Design review of a minibinder against a bacterial pyridoxamine 5'-phosphate oxidase domain protein

The target was a bacterial protein containing a pyridoxamine 5'-phosphate oxidase N-terminal domain. Its site consisted mostly of loops, with a hydrophobic patch beside exposed backbone and several basic side chains.

Target sequence: MELVNKSKKGKLSSKEIDEFLALPIIARIATVKPDGAPHVAPVWQQWDGEAMWVIPRSQSSWYANLSREPRVCISCADDINPEHARVTIEGIAEVVSGPVPLIGQVKQIADEMAIRYMGPEGPSYGAKTAGRLRYLVKITPTKITSWRGEWHKRYIVTE

Starting 64-residue minibinder: SYADMTEEEKIKYKAEHLSVIMRALEQELKKNGPSMTPEQLEALMKEFLFLMKTALSDDDDDDN

Here is the predicted structure of the unmutated complex.
Amino acid sequence: MELVNKSKKGKLSSKEIDEFLALPIIARIATVKPDGAPHVAPVWQQWDGEAMWVIPRSQSSWYANLSREPRVCISCADDINPEHARVTIEGIAEVVSGPVPLIGQVKQIADEMAIRYMGPEGPSYGAKTAGRLRYLVKITPTKITSWRGEWHKRYIVTE
Amino acid sequence: SYADMTEEEKIKYKAEHLSVIMRALEQELKKNGPSMTPEQLEALMKEFLFLMKTALSDDDDDDN
Repeated sequence: MELVNKSKKGKLSSKEIDEFLALPIIARIATVKPDGAPHVAPVWQQWDGEAMWVIPRSQSSWYANLSREPRVCISCADDINPEHARVTIEGIAEVVSGPVPLIGQVKQIADEMAIRYMGPEGPSYGAKTAGRLRYLVKITPTKITSWRGEWHKRYIVTE
Repeated sequence: SYADMTEEEKIKYKAEHLSVIMRALEQELKKNGPSMTPEQLEALMKEFLFLMKTALSDDDDDDN
């Protein structure tokens, strides 16, 4: 009897990227500060198969950054499982809606994200700040890179 | 971030939020108000009062 298929190393397929980005893995969004320096923030995201959606609060520094310089980079990485699956998206941010409170389309997407990241009670936490202004931001990828695999050979030792 | 604001900055921040919420309510009333039942109007007002209340709250996570 053969062993079941070993985990595949290397780039993720398009389907595997969709599945990975559907997990409640915190995204890290890199934006450019006014002086050109890098900034990184942890954010919730929603991937629809073609674009990544984020919902910054109006006063957040990473919103201010992307509103001036729309080139952004997002990193999603699995810190727990030994394969350390990861997806990096270079993209262009576009403000689709806002500033608005948590109503309409923005509320729908925010609630979906909150359920994914926090479970069924997620929207209740979001409601505590429903009146705070947000933007709906669409990030269209210009380049997607991905990898799944074990640690570097140098660190896979002993025995 | 909100936590780093002075009291004056917080007041201006809240006033801006209320202004946006009030404008959104005005637009909804203009579009749909004439056709609303009293029950529908009450529900809309309750929703917008909740938005205003939460806009004024000092409990906040600016990056969420």

None of these binders was made or tested, so all structures and binding effects are predictions.

In the starting design, Y13, H17, V20 and I21 on the binder's first helix lay against target Q59, P101 and G131 through L133. From the second helix, F50, L51, T54 and A55 covered target P101, I103 and A127 through R132. An aspartate-rich binder tail followed, reaching target R57 and R132. Each trial changed the working design, meaning the best one found up to then.

1. H17S replaced a first-helix histidine that rested against target R132 and L133 and hydrogen-bonded to the L133 backbone. In the prediction, the replacement rendered the binder stickier toward the target, and it was carried forward. Serine kept only the packing against L133. Binder E16 also reached that leucine, and a backbone hydrogen bond to target R132 passed from binder T54 to D59. The smaller side chain may have let its neighbours settle better around the target loop.

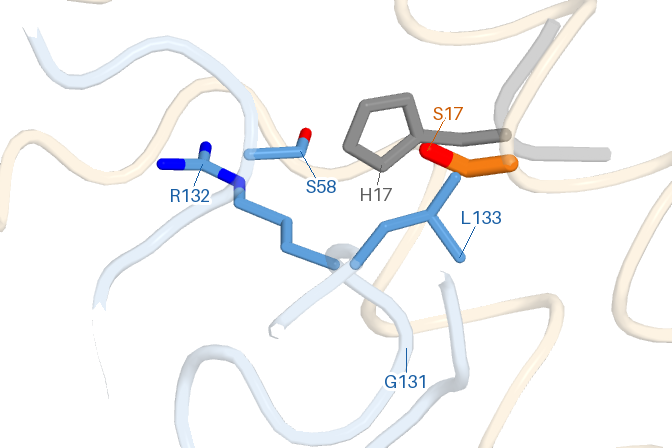
H17S is shown near target G131, R132 and L133, with the old side chain gray, the new one orange and target residues blue. These views use one predicted model apiece and draw its polar contacts as dashes; the text follows the consensus of the predictions, so the two can differ.

2. F50I replaced a second-helix phenylalanine that lay on target A127 and A130. What it did to predicted binding was leave it about as it was, and F50 stayed. Isoleucine found no lasting contact, while binder N64 gained a hydrogen bond to the backbone of target P42. Either the ring contributed little or the tail's new bond offset its loss.

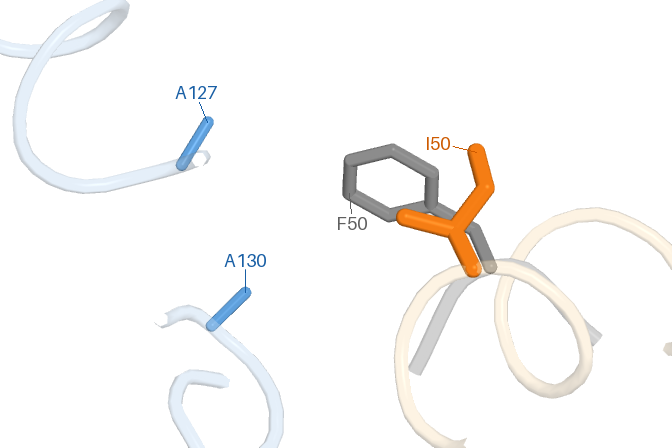
F50I is shown with target A127 and A130.

3. L51N replaced the second-helix leucine seated among target P101, I103, A130 and G131. Predicted binding went down, and the leucine was retained. Asparagine touched only P101. Binder F48 picked up target I103, but binder E16, T54 and D63 each lost a contact. A shorter, polar amide was probably a poor match for this hydrophobic patch.

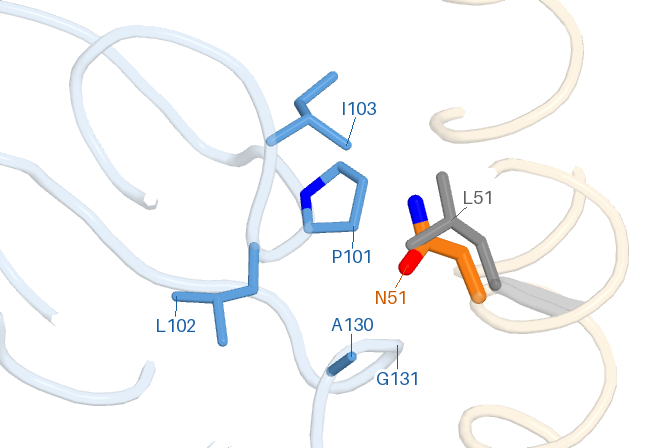
L51N is shown with target P101, I103, A130 and G131.

4. Y13I/L49A replaced a first-helix tyrosine that contacted target Q59 and R132, along with a second-helix leucine that had no consistent target contact. The pair made the modelled binder stickier, and both entered the working design. I13 only grazed target Q59, and A49 remained out of contact. The contacts did not explain the gain, and neither replacement was tried alone.

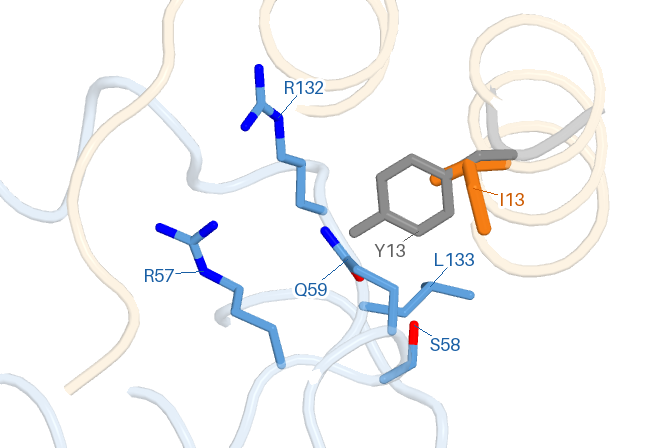
Y13I is shown with target R57, Q59, R132 and L133.

5. N64Q lengthened the binder's last residue, which leaned on target W44 and shared a backbone-to-backbone hydrogen bond with it. The effect on computed binding was to leave it much the same, so N64 remained. Glutamine merely brushed target Y125. A backbone hydrogen bond to target R132 moved from binder D59 to A55, and binder K14 brought its positive charge near that arginine. The terminal bond to W44 appeared dispensable.

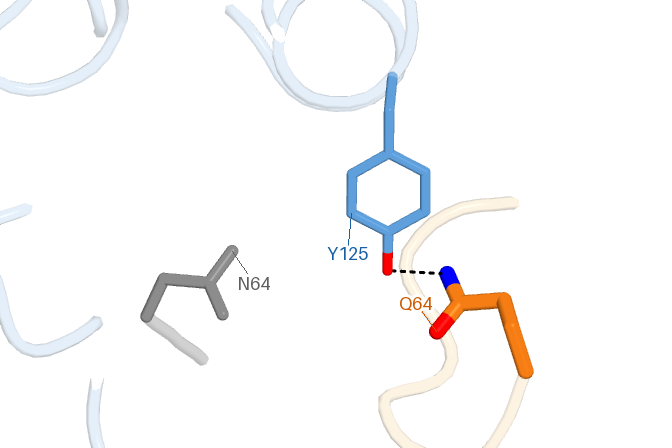
N64Q is shown near target Y125, with the old binder laid onto the new pose.

6. A55D/D63N replaced a second-helix alanine lying against target G131 and a tail aspartate that contacted target R57 and hydrogen-bonded to its backbone, as well as to target S60 and W62. Predicted binding fell sharply, and the pair was dropped. The binder shifted on the target: D55 made a backbone hydrogen bond to target R132, N63 held no stable contact, and binder Y2, M5 and F50 lost contacts while T54, D59 and D62 gained others. A charge at the snug alanine site, loss of the tail's hydrogen bonds, or both could have been responsible.

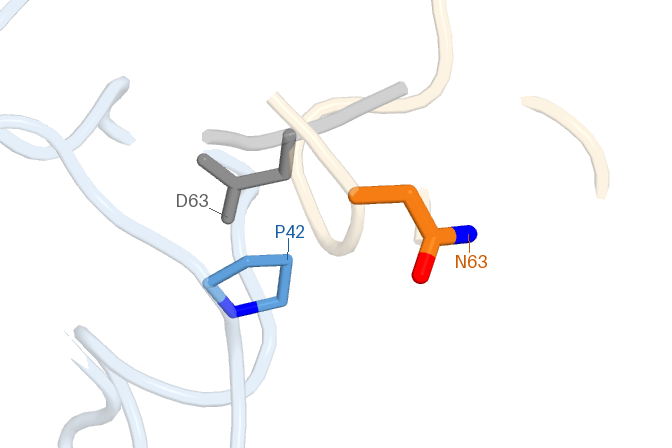
D63N is shown near target P42, with the old binder laid onto the new pose.

7. T54Y replaced a second-helix threonine that fitted against target K128 and T129 and hydrogen-bonded to the backbone of target G131. It rendered the binder far less sticky in the prediction and was discarded. The variant could not be placed reliably on the target, so its contacts were unknown. Tyrosine was probably too large for the space and unable to put its hydroxyl where threonine's had been.

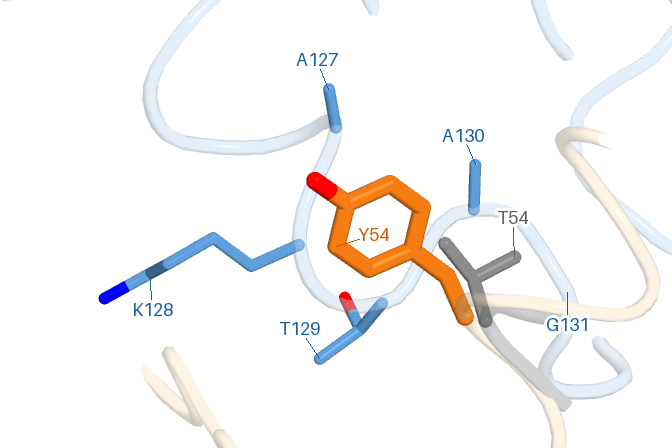
T54Y is shown with target K128, T129 and G131.

8. N64V replaced the terminal asparagine that packed and paired backbones with target W44. What this did to expected binding was leave it essentially unchanged, and the working design kept N64. Valine still lay against W44, without the hydrogen bond. The chain end seemed to accept polar and nonpolar side chains alike.

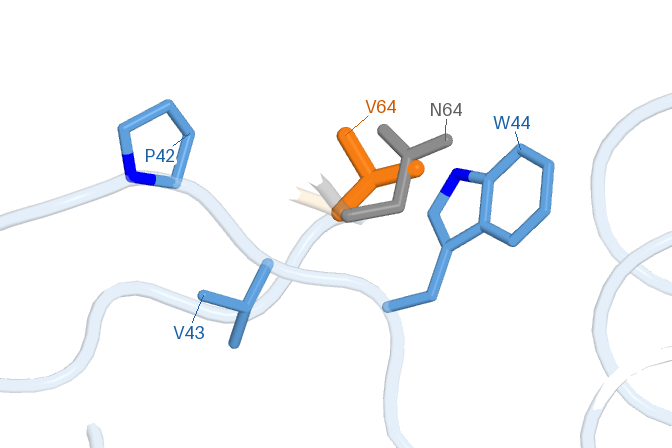
N64V is shown with target P42, V43 and W44.

9. F50M/L51E replaced two second-helix neighbours, the first touching target A127 and A130 and the second target P101, I103, A130 and G131. Computed binding dropped steeply, and neither replacement was kept. No dependable bound arrangement emerged. Burying a carboxylate in the hydrophobic patch would be costly, an explanation consistent with L51N, but this trial could not separate that cost from any effect of methionine.

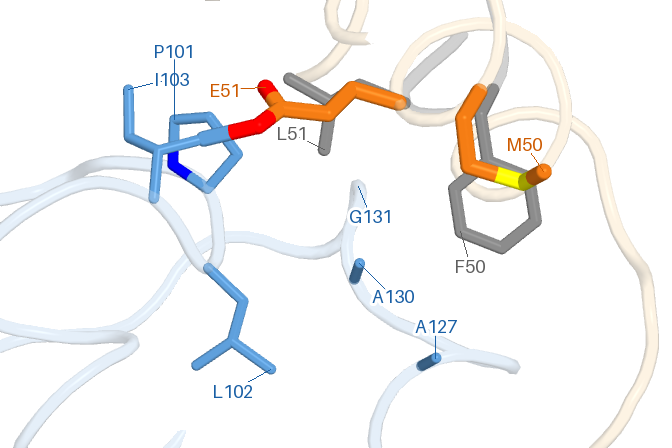
F50M/L51E is shown with target P101, I103, A127, A130 and G131.

10. D58W replaced a tail aspartate that only skimmed target R132. It made the modelled binder less sticky and was set aside. Tryptophan lay against R132 and made a backbone hydrogen bond to it, but binder D59 lost its own bond to that arginine. Binder F50 also came away from target A130, and binder N64 from target W44. Accommodating the large ring may have cost more elsewhere than it gained locally.

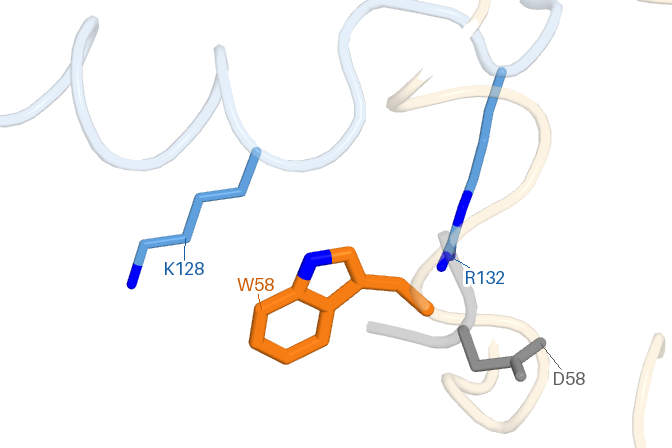
D58W is shown with target K128 and R132.

11. D59V replaced the next tail aspartate, whose backbone hydrogen-bonded to target R132. Its effect on predicted binding was to strengthen it, and V59 joined the working design. Valine preserved the backbone bond and added packing against target T129. Because that bond did not use the carboxylate, the side chain was apparently free to supply a nonpolar contact.

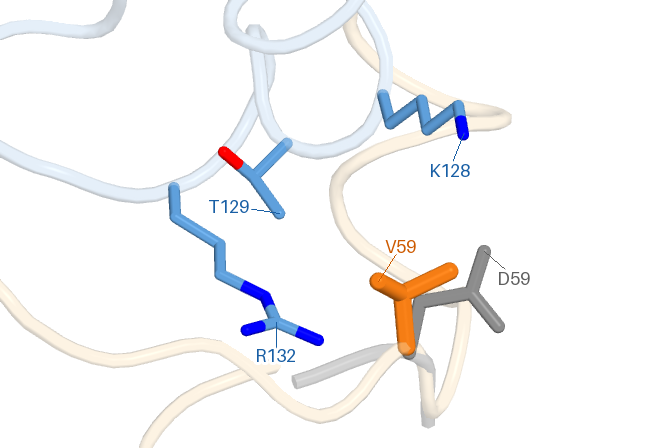
D59V is shown with target K128, T129 and R132.

12. A24L replaced a first-helix alanine that scarcely reached target I103. Predicted binding went up, and the leucine was carried forward. It settled against target P101, which binder I21 and L51 also touched. The longer side chain probably filled spare room at the edge of the hydrophobic patch.

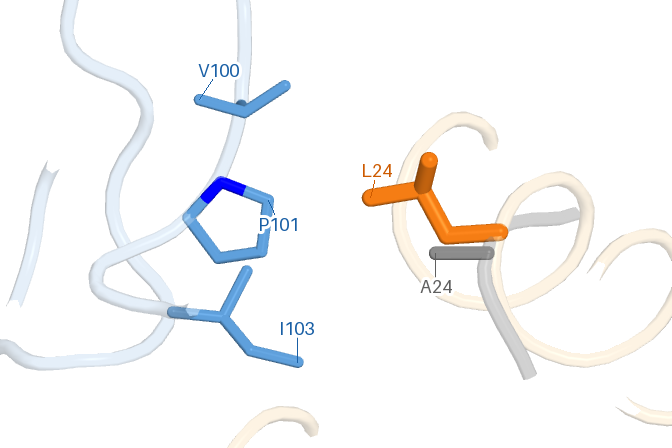
A24L is shown with target V100, P101 and I103.

13. A55P replaced the alanine that met target G131 near the end of the second helix. In the computed result it rendered the binder much less sticky, and A55 stayed. Proline still touched G131, but binder L51 no longer did. Proline lacks the amide hydrogen used in helical bonding, so it may have distorted the turn that presented binder L51 and T54 to the target.

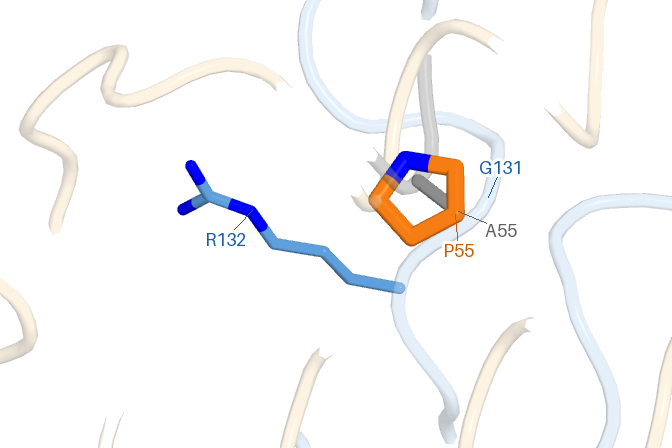
A55P is shown with target G131 and R132.

14. V59Y replaced the tail valine that contacted target T129 and bonded through its backbone to target R132. What it did to modelled binding was leave it roughly level, so V59 was retained. Tyrosine kept the backbone bond and lay against target K128 instead, while binder N64 lost touch with target W44. Packing on either K128 or T129 seemed to serve, something the original aspartate had not offered.

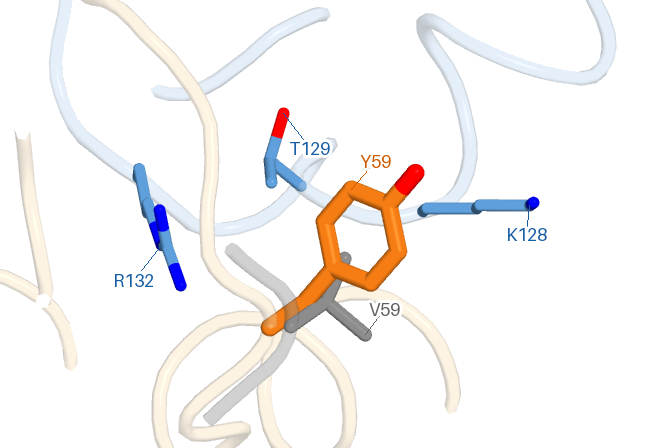
V59Y is shown with target K128, T129 and R132.

15. E47V replaced a second-helix glutamate in marginal contact with target I103. Predicted binding stayed about where it was, and the replacement was not adopted. Valine made no persistent contact, suggesting that this position lay too far toward the rim for a short hydrophobic side chain to help.

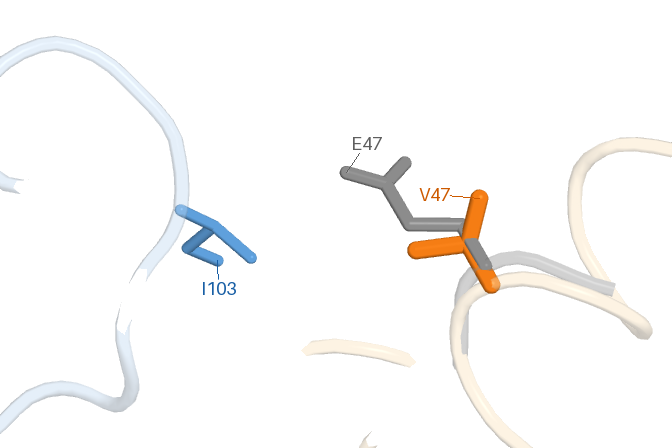
E47V is shown with target I103.

16. N64Q was tried again, now in a working design whose terminal asparagine simply rested on target W44. It left the binder neither appreciably more nor less sticky in the prediction, and N64 stayed. Glutamine also rested on W44, further suggesting that side-chain identity mattered little here.

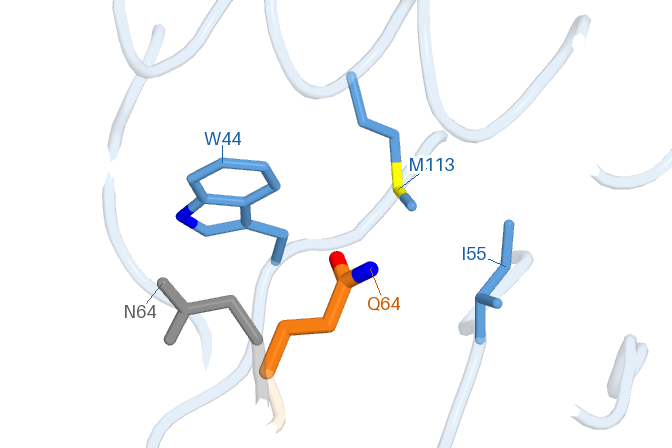
N64Q is shown with target W44, I55 and M113.

The best design overall came from trial 12 and carried Y13I/H17S/A24L/L49A/D59V. It was predicted to bind far better than the starting design, and its interface was modelled with confidence.

Final sequence: SYADMTEEEKIKIKAESLSVIMRLLEQELKKNGPSMTPEQLEALMKEFAFLMKTALSDVDDDDN

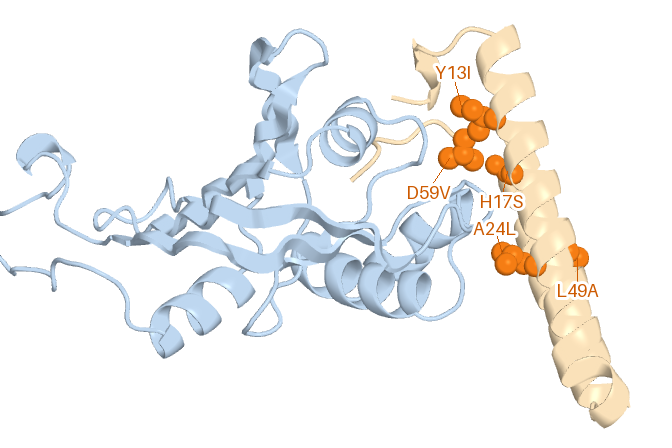
The whole final complex is shown with the target pale blue, the binder pale orange and side chains that differ from the start as orange spheres.

The predictions favored hydrophobic coverage of the patch around target P101 and I103, with leucines at binder positions 51 and 24 alongside the unvaried I21. Against target K128 through G131, they favored compact residues: threonine at binder position 54, bonded to the target backbone, and alanine at 55. Beside target L133, serine was preferred to histidine at binder position 17. Binder I13 and A49 were supported only as a pair.

In the tail, the predictions favored valine or tyrosine at position 59, adding packing while the backbone held target R132. The final model also placed binder D61 in salt bridges with target R57 and R132, and binder D63 against target R57, though neither aspartate was varied alone. Binder positions 47, 50 and 64 tolerated the single replacements tried. The predictions argued against a polar residue at binder position 51, a bulky aromatic at 54 or 58, proline at 55, and the pairs A55D/D63N and F50M/L51E.